# Editing a nanobody against a bacterial dehydrogenase-domain protein

The surface this nanobody covers is a patch of strands and adjoining loops, with a mixture of nonpolar, polar and charged side chains. It belongs to a bacterial Glucose/Sorbosone dehydrogenase domain-containing protein.

Target sequence, possibly a single domain: MLAKQNAPDESIVGSVAYSFGIAPRITGFIFLTNMGKLYKLENKNPRTLGEKIEPAGQIADKNNFITFTRTTYGDDISQFFIAVTRTGEVFTSPDLNTWTAKDSVPIKK

Starting nanobody: QVQLQESGGGLVQAGGSLRLSCAASGNTFRNYVMGWYRQAPGKEREFVAAIPYGGSTLYADSVKGRFTISRDNAKNTVYLQMNSLKPEDTAVYYCASILYGYWGQGTQVTVSS

Predicted complex (target, then binder):
């Protein structure tokens, strides 16, 4: 297959923890690529790291993501994930499922 | 808190098509990235496709172009349209919530050569 349809070099931008649910609580790590793809390493249980990395979604069809982080409140009562592109575009999500574009960071040279 | 039930599996000849369905009951369906996995005998479970509530679908390379995942949020149902089936697609297919750990019991798809 020809380089997988204009497949520029894909790289890891970052990883953050996630925690969903209460009983059971599913924990793990979510990785973002510069192409907006998400991959998970889901723990077997909260005390045992996972072993398998699997696809988990995509933020947007872009190729310039550069940051990825998470904030939480009240011991993970709520979570917000944020990803930003090199041009300052900002995407947020509370659940890694629905992503909302926000105002851009005003970047200048 | 979400129960998932797959249907639509069966025996089909190579080159044929099948449409799998996954009915969800319980909590709000729209909050989940839904997906399909499959497991052939003697092999590890592998990812097939995922569909968030809003956003881009995602496919394993091995099925891209042949399988289409979709969802009907009004009916709390996820579909997998499988075209151009190959013997290598023979497996038990599972519907799942990608991040919340809810799984169906699976439906068998067998592709004869």
């Amino acid at each position: 297959m020809l380089a997988k349809q204009n497949a520029p070099d894909e790289s890891i931008v970052g990883s953050v923890a996630y925690s969903f649910g209460i009983a059971p609580r599913i924990t793990g790590f979510i990785f973002l690529t510069n192409m907006g793809k998400l991959y998970k390493l889901e723990n077997k249980n909260p005390r045992t790291l996972g072993e398998k990395i699997e696809p988990a979604g995509q933020i947007a069809d872009k190729n310039n993501f550069i940051t990825f982080t998470r904030t939480t409140y009240g011991d993970d009562i709520s979570q917000f994930f944020i990803a930003v592109t090199r041009t300052g575009e900002v995407f947020t999500s509370p659940d890694l499922n629905t992503w909302t574009a926000k105002d851009s960071v005003p970047i200048k040279k | 808190q979400v129960q998932l039930q797959e249907s639509g599996g069966g025996l089909v000849q190579a080159g044929g098509s099948l449409r799998l369905s996954c009915a969800a009951s319980g909590n709000t369906f729209r909050n989940y990235v839904m997906g399909w996995y499959r497991q052939a005998p003697g092999k590890e479970r592998e990812f097939v496709a995922a569909i968030p509530y809003g956003g881009s679908t995602l496919y394993a390379d091995s099925v891209k172009g042949r399988f289409t995942i979709s969802r009907d949020n009004a009916k709390n149902t996820v579909y997998l349209q499988m075209n151009s089936l190959k013997p290598e697609d023979t497996a038990v297919y599972y519907c799942a919530s990608i991040l919340y750990g809810y799984w169906g019991q699976g439906t068998q798809v067998t592709v004869s050569s």

All structures and outcomes here come from computation rather than measurement. Residues are numbered sequentially along each chain, without an antibody scheme. Each variant edits the baseline, the best nanobody so far, whose binding loops are CDR1, CDR2 and CDR3.

## Variant 1

Q: The binder's Pro52 grazes target Asn97, and its Tyr100 rests on target Phe20. What comes of changing proline 52 to threonine and tyrosine 100 to tryptophan?

A: The pair is predicted to be advantageous and becomes the baseline. Thr52 brushes target Gly57, Gln58 and Asn97, while Trp100 covers target Phe20 and Gly21. Binder Tyr53 also gains contact with target Thr98, and binder Leu99 with target Lys40. The broader ring may bury more surface, though neither edit can be credited alone.

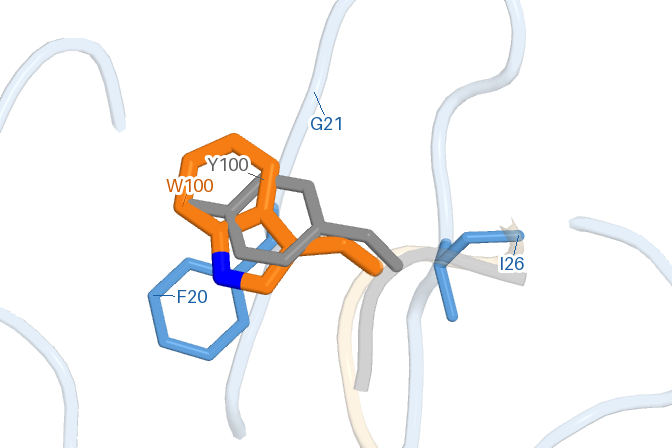
Tyrosine 100 to tryptophan, with the old side chain gray, the new one orange, and target Phe20, Gly21 and Ile26 blue. These views use one predicted model apiece and draw its polar contacts as dashes; the text follows the consensus of the predictions, so the two can differ.

## Variant 2

Q: In CDR1, Arg30 makes a backbone hydrogen bond to target Asn97. How does arginine 30 to lysine fare?

A: It is predicted to be tolerated, with essentially no change, so the baseline stays. The bond persists, and the two long, positive side chains seem interchangeable.

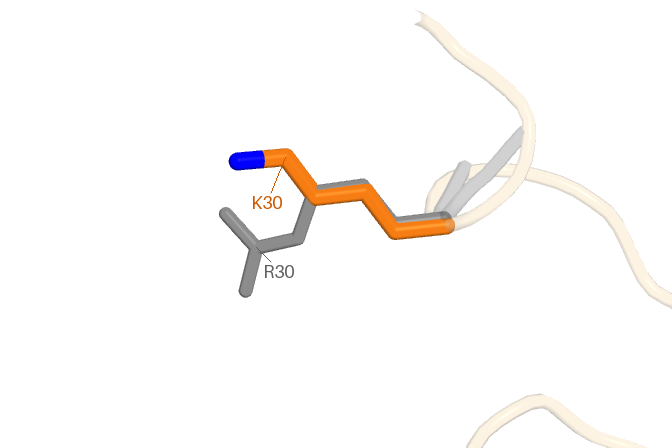
Arginine 30 to lysine, with no target residue near enough to draw.

## Variant 3

Q: Ser56 in CDR2 lies against target Gln58. What about serine 56 to lysine?

A: This edit is predicted to be severely damaging and is dropped. No reliable binding arrangement emerges, so contacts cannot explain the loss. A flexible, charged chain may pack poorly here.

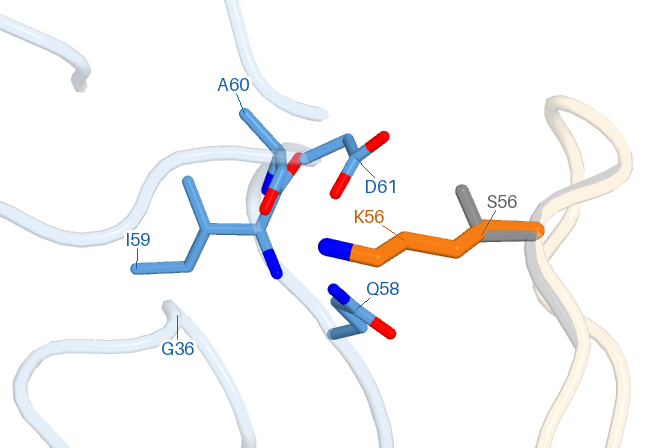
Serine 56 to lysine, overlaid on the baseline near target Gln58, Ala60 and Asp61.

## Variant 4

Q: Binder Thr52 skims target Gly57, Gln58 and Asn97, and binder Trp100 covers target Phe20 and Gly21. What follows from threonine 52 to aspartate with tryptophan 100 to tyrosine?

A: Together they are predicted to be highly damaging, leaving the binder's placement uncertain. Because the starting design accommodates tyrosine, suspicion falls on aspartate, whose charge may be costly to bury.

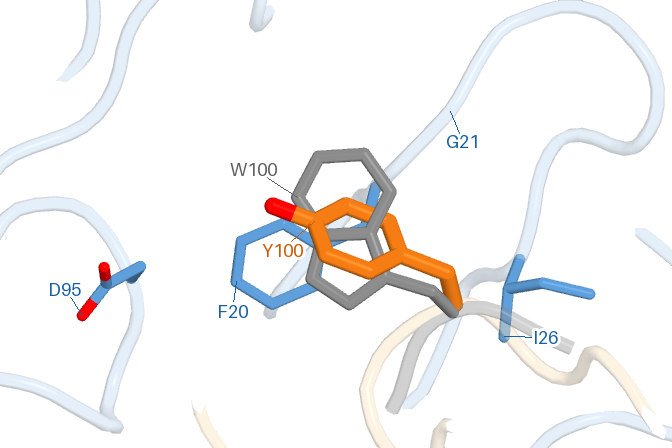
Tryptophan 100 to tyrosine, overlaid on the baseline near target Phe20 and Gly21.

## Variant 5

Q: Asn31 in CDR1 grazes target Asp95 and Asn97, while Leu99 in CDR3 nestles among target Tyr18, Phe20, Lys40 and Leu96. How do asparagine 31 to tyrosine and leucine 99 to isoleucine fare?

A: The combination is predicted to be severely damaging, and no dependable complex results. Isoleucine branches nearer the backbone and may fit this nonpolar cluster badly, but the bulky tyrosine could also be responsible.

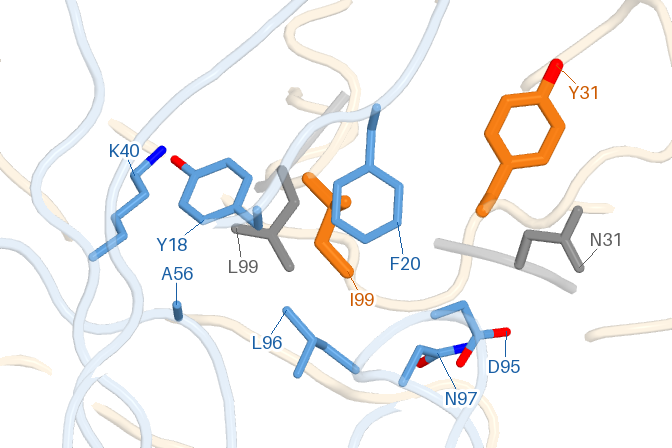
Leucine 99 to isoleucine and asparagine 31 to tyrosine, overlaid on the baseline near target Tyr18, Phe20 and Asn97.

## Variant 6

Q: Leu58 in CDR2 contacts target Lys37 and Gly57, and Gly101 in CDR3 just reaches target Ile26. What about leucine 58 to tyrosine with glycine 101 to arginine?

A: These edits are predicted to be very damaging. The binder finds no clear position, perhaps because one or both larger side chains crowd the interface.

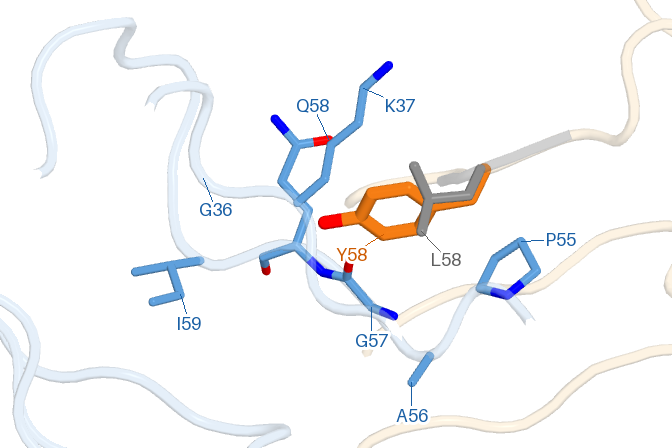
Leucine 58 to tyrosine, overlaid on the baseline near target Lys37, Pro55 and Gly57.

## Variant 7

Q: What if leucine 58 to tyrosine, beside target Lys37 and Gly57, instead accompanies tyrosine 32 to phenylalanine, at a CDR1 position grazing target Asn97?

A: This too is predicted to be severely damaging, with no trustworthy placement. The shared Tyr58 is the natural suspect, although it is not tested alone.

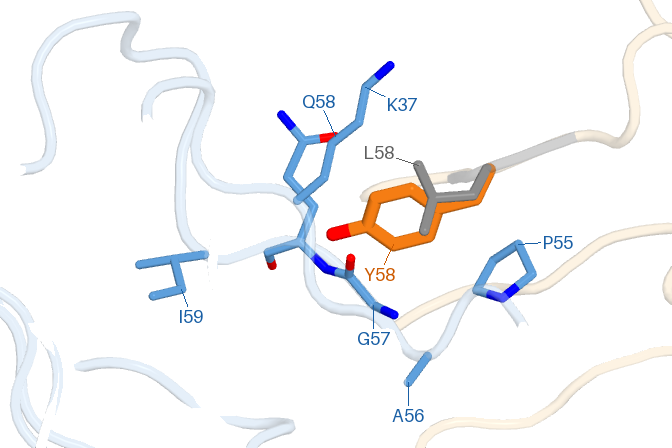
Leucine 58 to tyrosine, overlaid on the baseline near target Pro55, Gly57 and Gln58.

## Variant 8

Q: Ile98 in CDR3 lies against target Lys40 and Ala56, with a backbone hydrogen bond to that lysine. Binder Thr52 skims target Gly57, Gln58 and Asn97. What do threonine 52 to asparagine and isoleucine 98 to tyrosine do?

A: They are predicted to be highly damaging, and the complex is unresolved. A ring at 98 may be too large to preserve the backbone bond, though asparagine may contribute.

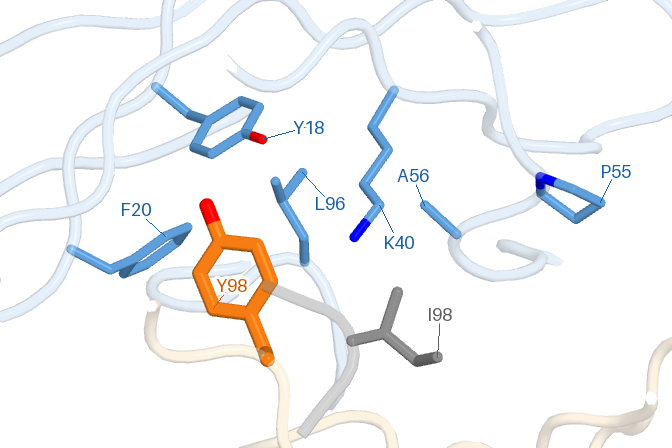
Isoleucine 98 to tyrosine, overlaid on the baseline near target Lys40 and Ala56.

## Variant 9

Q: Binder Leu58 meets target Lys37 and Gly57, and binder Leu99 fills the cluster around target Phe20. What about leucine 58 to aspartate with leucine 99 to threonine?

A: The effect is predicted to be severely damaging. No convincing fit remains, plausibly because shorter, polar side chains give up nonpolar packing.

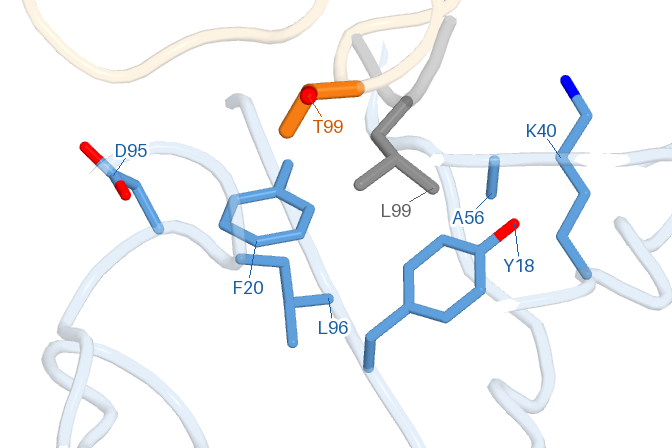
Leucine 99 to threonine, overlaid on the baseline near target Tyr18, Phe20 and Leu96.

## Variant 10

Q: Binder Arg30 has its backbone bond to target Asn97, and binder Ile98 meets target Lys40 and Ala56. How do arginine 30 to lysine and isoleucine 98 to valine fare?

A: Predicted to be advantageous, the pair joins the baseline. Both positions keep their contacts, which leaves the gain unexplained. Since lysine alone changes little, valine is the likelier source, perhaps through a more compact fit.

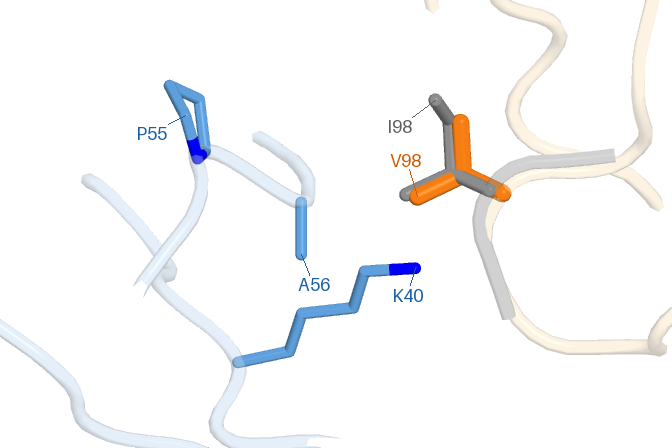
Isoleucine 98 to valine beside target Lys40, Pro55 and Ala56.

## Variant 11

Q: Val33 in CDR1 rests on target Asn97, and binder Leu58 now lies over target Pro55 and Gly57. What follows from valine 33 to proline with leucine 58 to phenylalanine?

A: The variant is predicted to be very damaging and cannot be placed reliably. Proline may distort the backbone, or the ring may crowd the target strand.

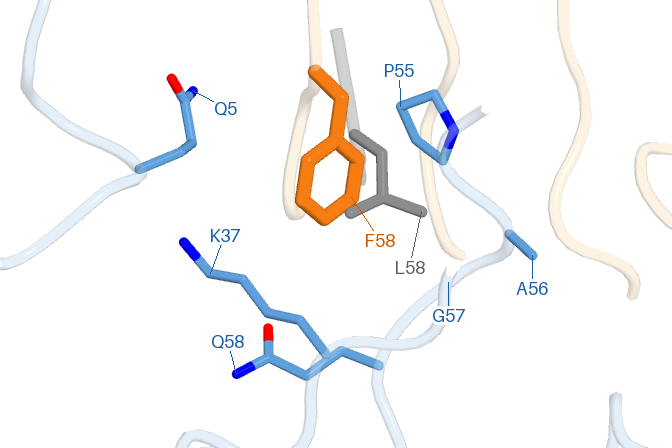
Leucine 58 to phenylalanine beside target Lys37, Pro55 and Gly57.

## Variant 12

Q: Binder Tyr32 brushes target Asn97, and binder Trp100 spans target Phe20 and Gly21. What about tyrosine 32 to histidine with tryptophan 100 to alanine?

A: This pairing is predicted to be severely damaging, with no settled arrangement. Alanine probably forfeits the ring's packing, but histidine's share is unknown.

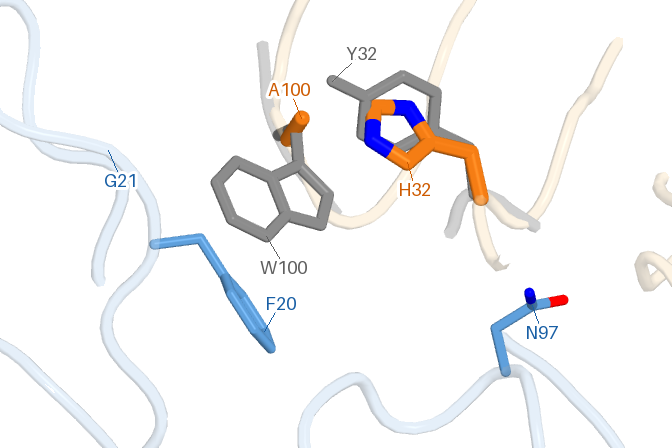
Tryptophan 100 to alanine and tyrosine 32 to histidine, overlaid on the baseline near target Phe20, Gly21 and Asn97.

## Variant 13

Q: Binder Leu58 covers target Pro55 and Gly57, while binder Val98 meets target Lys40 and Ala56. What do leucine 58 to tryptophan and valine 98 to proline do?

A: They are predicted to be highly damaging, leaving no credible complex. Proline lacks a backbone amide hydrogen and may upset the bond to target Lys40, while tryptophan may be too bulky.

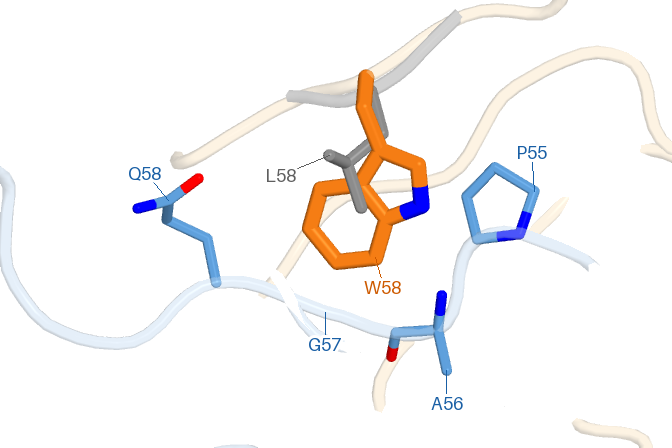
Leucine 58 to tryptophan, overlaid on the baseline near target Pro55 and Gly57.

## Variant 14

Q: Tyr53 in CDR2 leans on target Thr98 and makes a backbone hydrogen bond to target Asn97, which binder Tyr32 grazes. How do tyrosine 32 to glutamine and tyrosine 53 to phenylalanine fare?

A: Jointly they are predicted to be severely damaging, and placement becomes uncertain. The ring at 32 may support its loop, or the hydroxyl at 53 may matter.

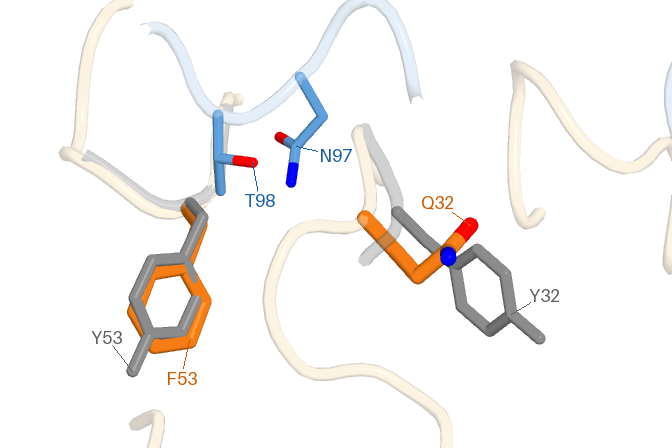
Tyrosine 53 to phenylalanine and tyrosine 32 to glutamine, overlaid on the baseline near target Asn97 and Thr98.

## Variant 15

Q: Binder Tyr32 only skims target Asn97. What does tyrosine 32 to tryptophan do alone?

A: It is predicted to be damaging and is not kept. Trp32 still skims that residue, and binder Glu44 gains a salt bridge to target Lys52. However, binder Lys30, Asn31 and Tyr53 lose their backbone bonds to target Asn97, suggesting that the larger ring shifts the surrounding loops.

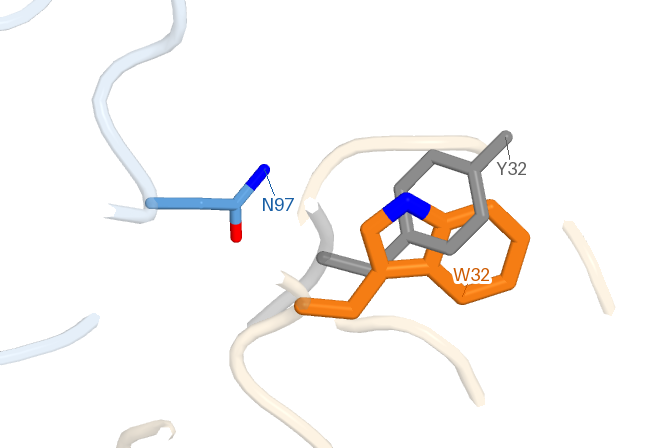
Tyrosine 32 to tryptophan beside target Asn97.

## Variant 16

Q: Binder Val98 contacts target Lys40 and Ala56, and its neighbour Leu99 contacts target Tyr18, Phe20 and Leu96. What about valine 98 to tyrosine with leucine 99 to tyrosine?

A: The change is predicted to be very damaging, with no dependable fit. Adjacent rings may overfill a space suited to smaller aliphatic side chains.

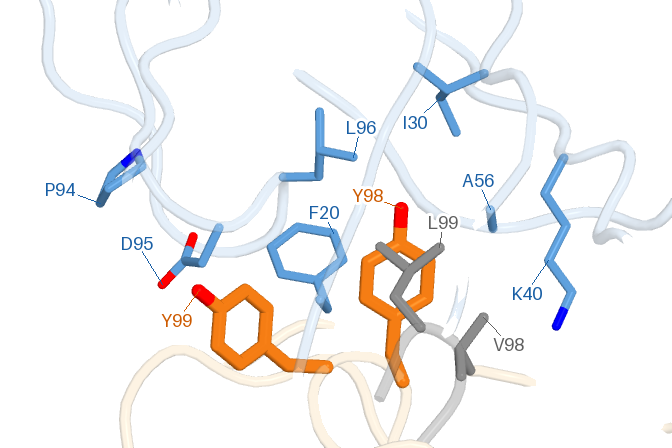
Valine 98 to tyrosine and leucine 99 to tyrosine, overlaid on the baseline near target Phe20, Lys40 and Leu96.

## Variant 17

Q: Target Asn97 touches binder Tyr32 lightly and binder Val33 more fully. What comes of tyrosine 32 to threonine with valine 33 to tyrosine?

A: These edits are predicted to be severely damaging, and the binder has no clear position. Lost loop support at 32 or crowding at 33 could be the cause.

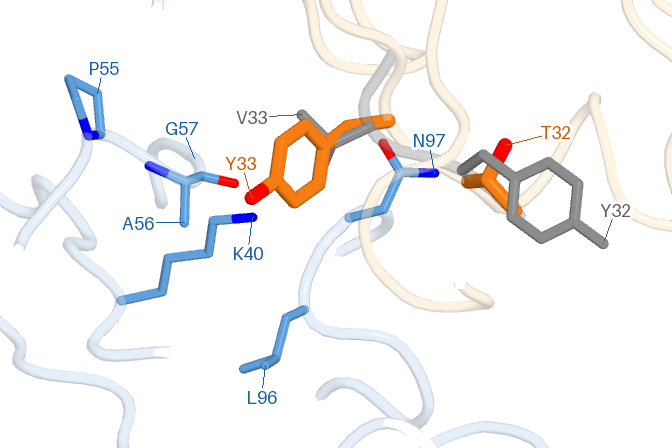
Valine 33 to tyrosine and tyrosine 32 to threonine, overlaid on the baseline near target Leu96 and Asn97.

## Variant 18

Q: Binder Ser56 sits against target Gln58. How does serine 56 to phenylalanine fare?

A: It is predicted to be strongly advantageous and enters the baseline. Phe56 keeps target Gln58 and reaches target Ala60 and Asp61, while binder Glu44 forms a salt bridge with target Lys52. The flat, uncharged ring probably covers surface that serine cannot reach and lysine suits poorly.

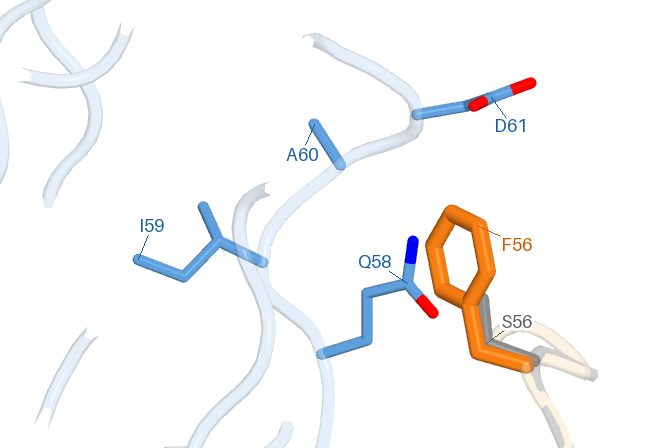
Serine 56 to phenylalanine beside target Gln58, Ala60 and Asp61.

## Variant 19

Q: Binder Tyr53 engages target Asn97 and Thr98, and binder Val98 engages target Lys40 and Ala56. What about tyrosine 53 to arginine with valine 98 to isoleucine?

A: The pair is predicted to be highly damaging, yields no reliable complex and is dropped. Earlier baselines accommodate isoleucine, so replacing the ring at 53 with a charged chain is the likelier cause.

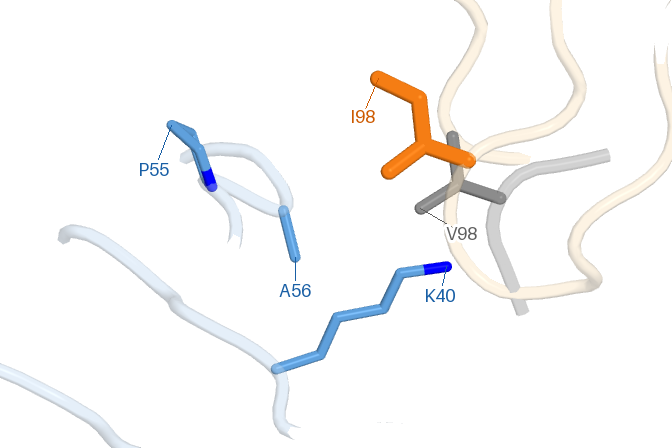
Valine 98 to isoleucine beside target Lys40, Pro55 and Ala56.

## What this target wants

The best design is variant 18, predicted to be a large improvement on the start. It carries arginine 30 to lysine, proline 52 to threonine, serine 56 to phenylalanine, isoleucine 98 to valine and tyrosine 100 to tryptophan.

Final nanobody: QVQLQESGGGLVQAGGSLRLSCAASGNTFKNYVMGWYRQAPGKEREFVAAITYGGFTLYADSVKGRFTISRDNAKNTVYLQMNSLKPEDTAVYYCASVLWGYWGQGTQVTVSS

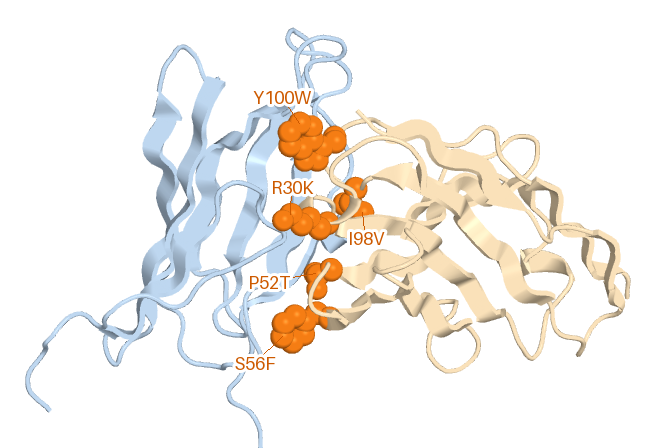
The final complex, with the target pale blue, the binder pale orange and side chains that differ from the start as orange spheres.

In CDR3, the predictions favor compact Val98 against target Lys40 and Ala56, Leu99 among target Tyr18, Phe20 and Leu96, and broad Trp100 over target Phe20 and Gly21. In CDR2, they favor small Thr52 and aliphatic Leu58 by target Gly57, Tyr53 on target Thr98, and especially aromatic Phe56 across target Gln58, Ala60 and Asp61.

They also favor preserving the hold on target Asn97, through backbone bonds from binder positions 30, 31 and 53 and packing by Val33, with Tyr32 left alongside. In the framework, Glu44 and Arg45 engage target Lys52, and Phe47 covers target Glu54 and Pro55.

The clearest things to avoid in the binder are lysine at 56 and tryptophan at 32. The predictions also disfavor charge at 52 or 53, rings or proline at 33 or 98, and replacing Leu58 or Leu99, though that evidence comes only from paired edits.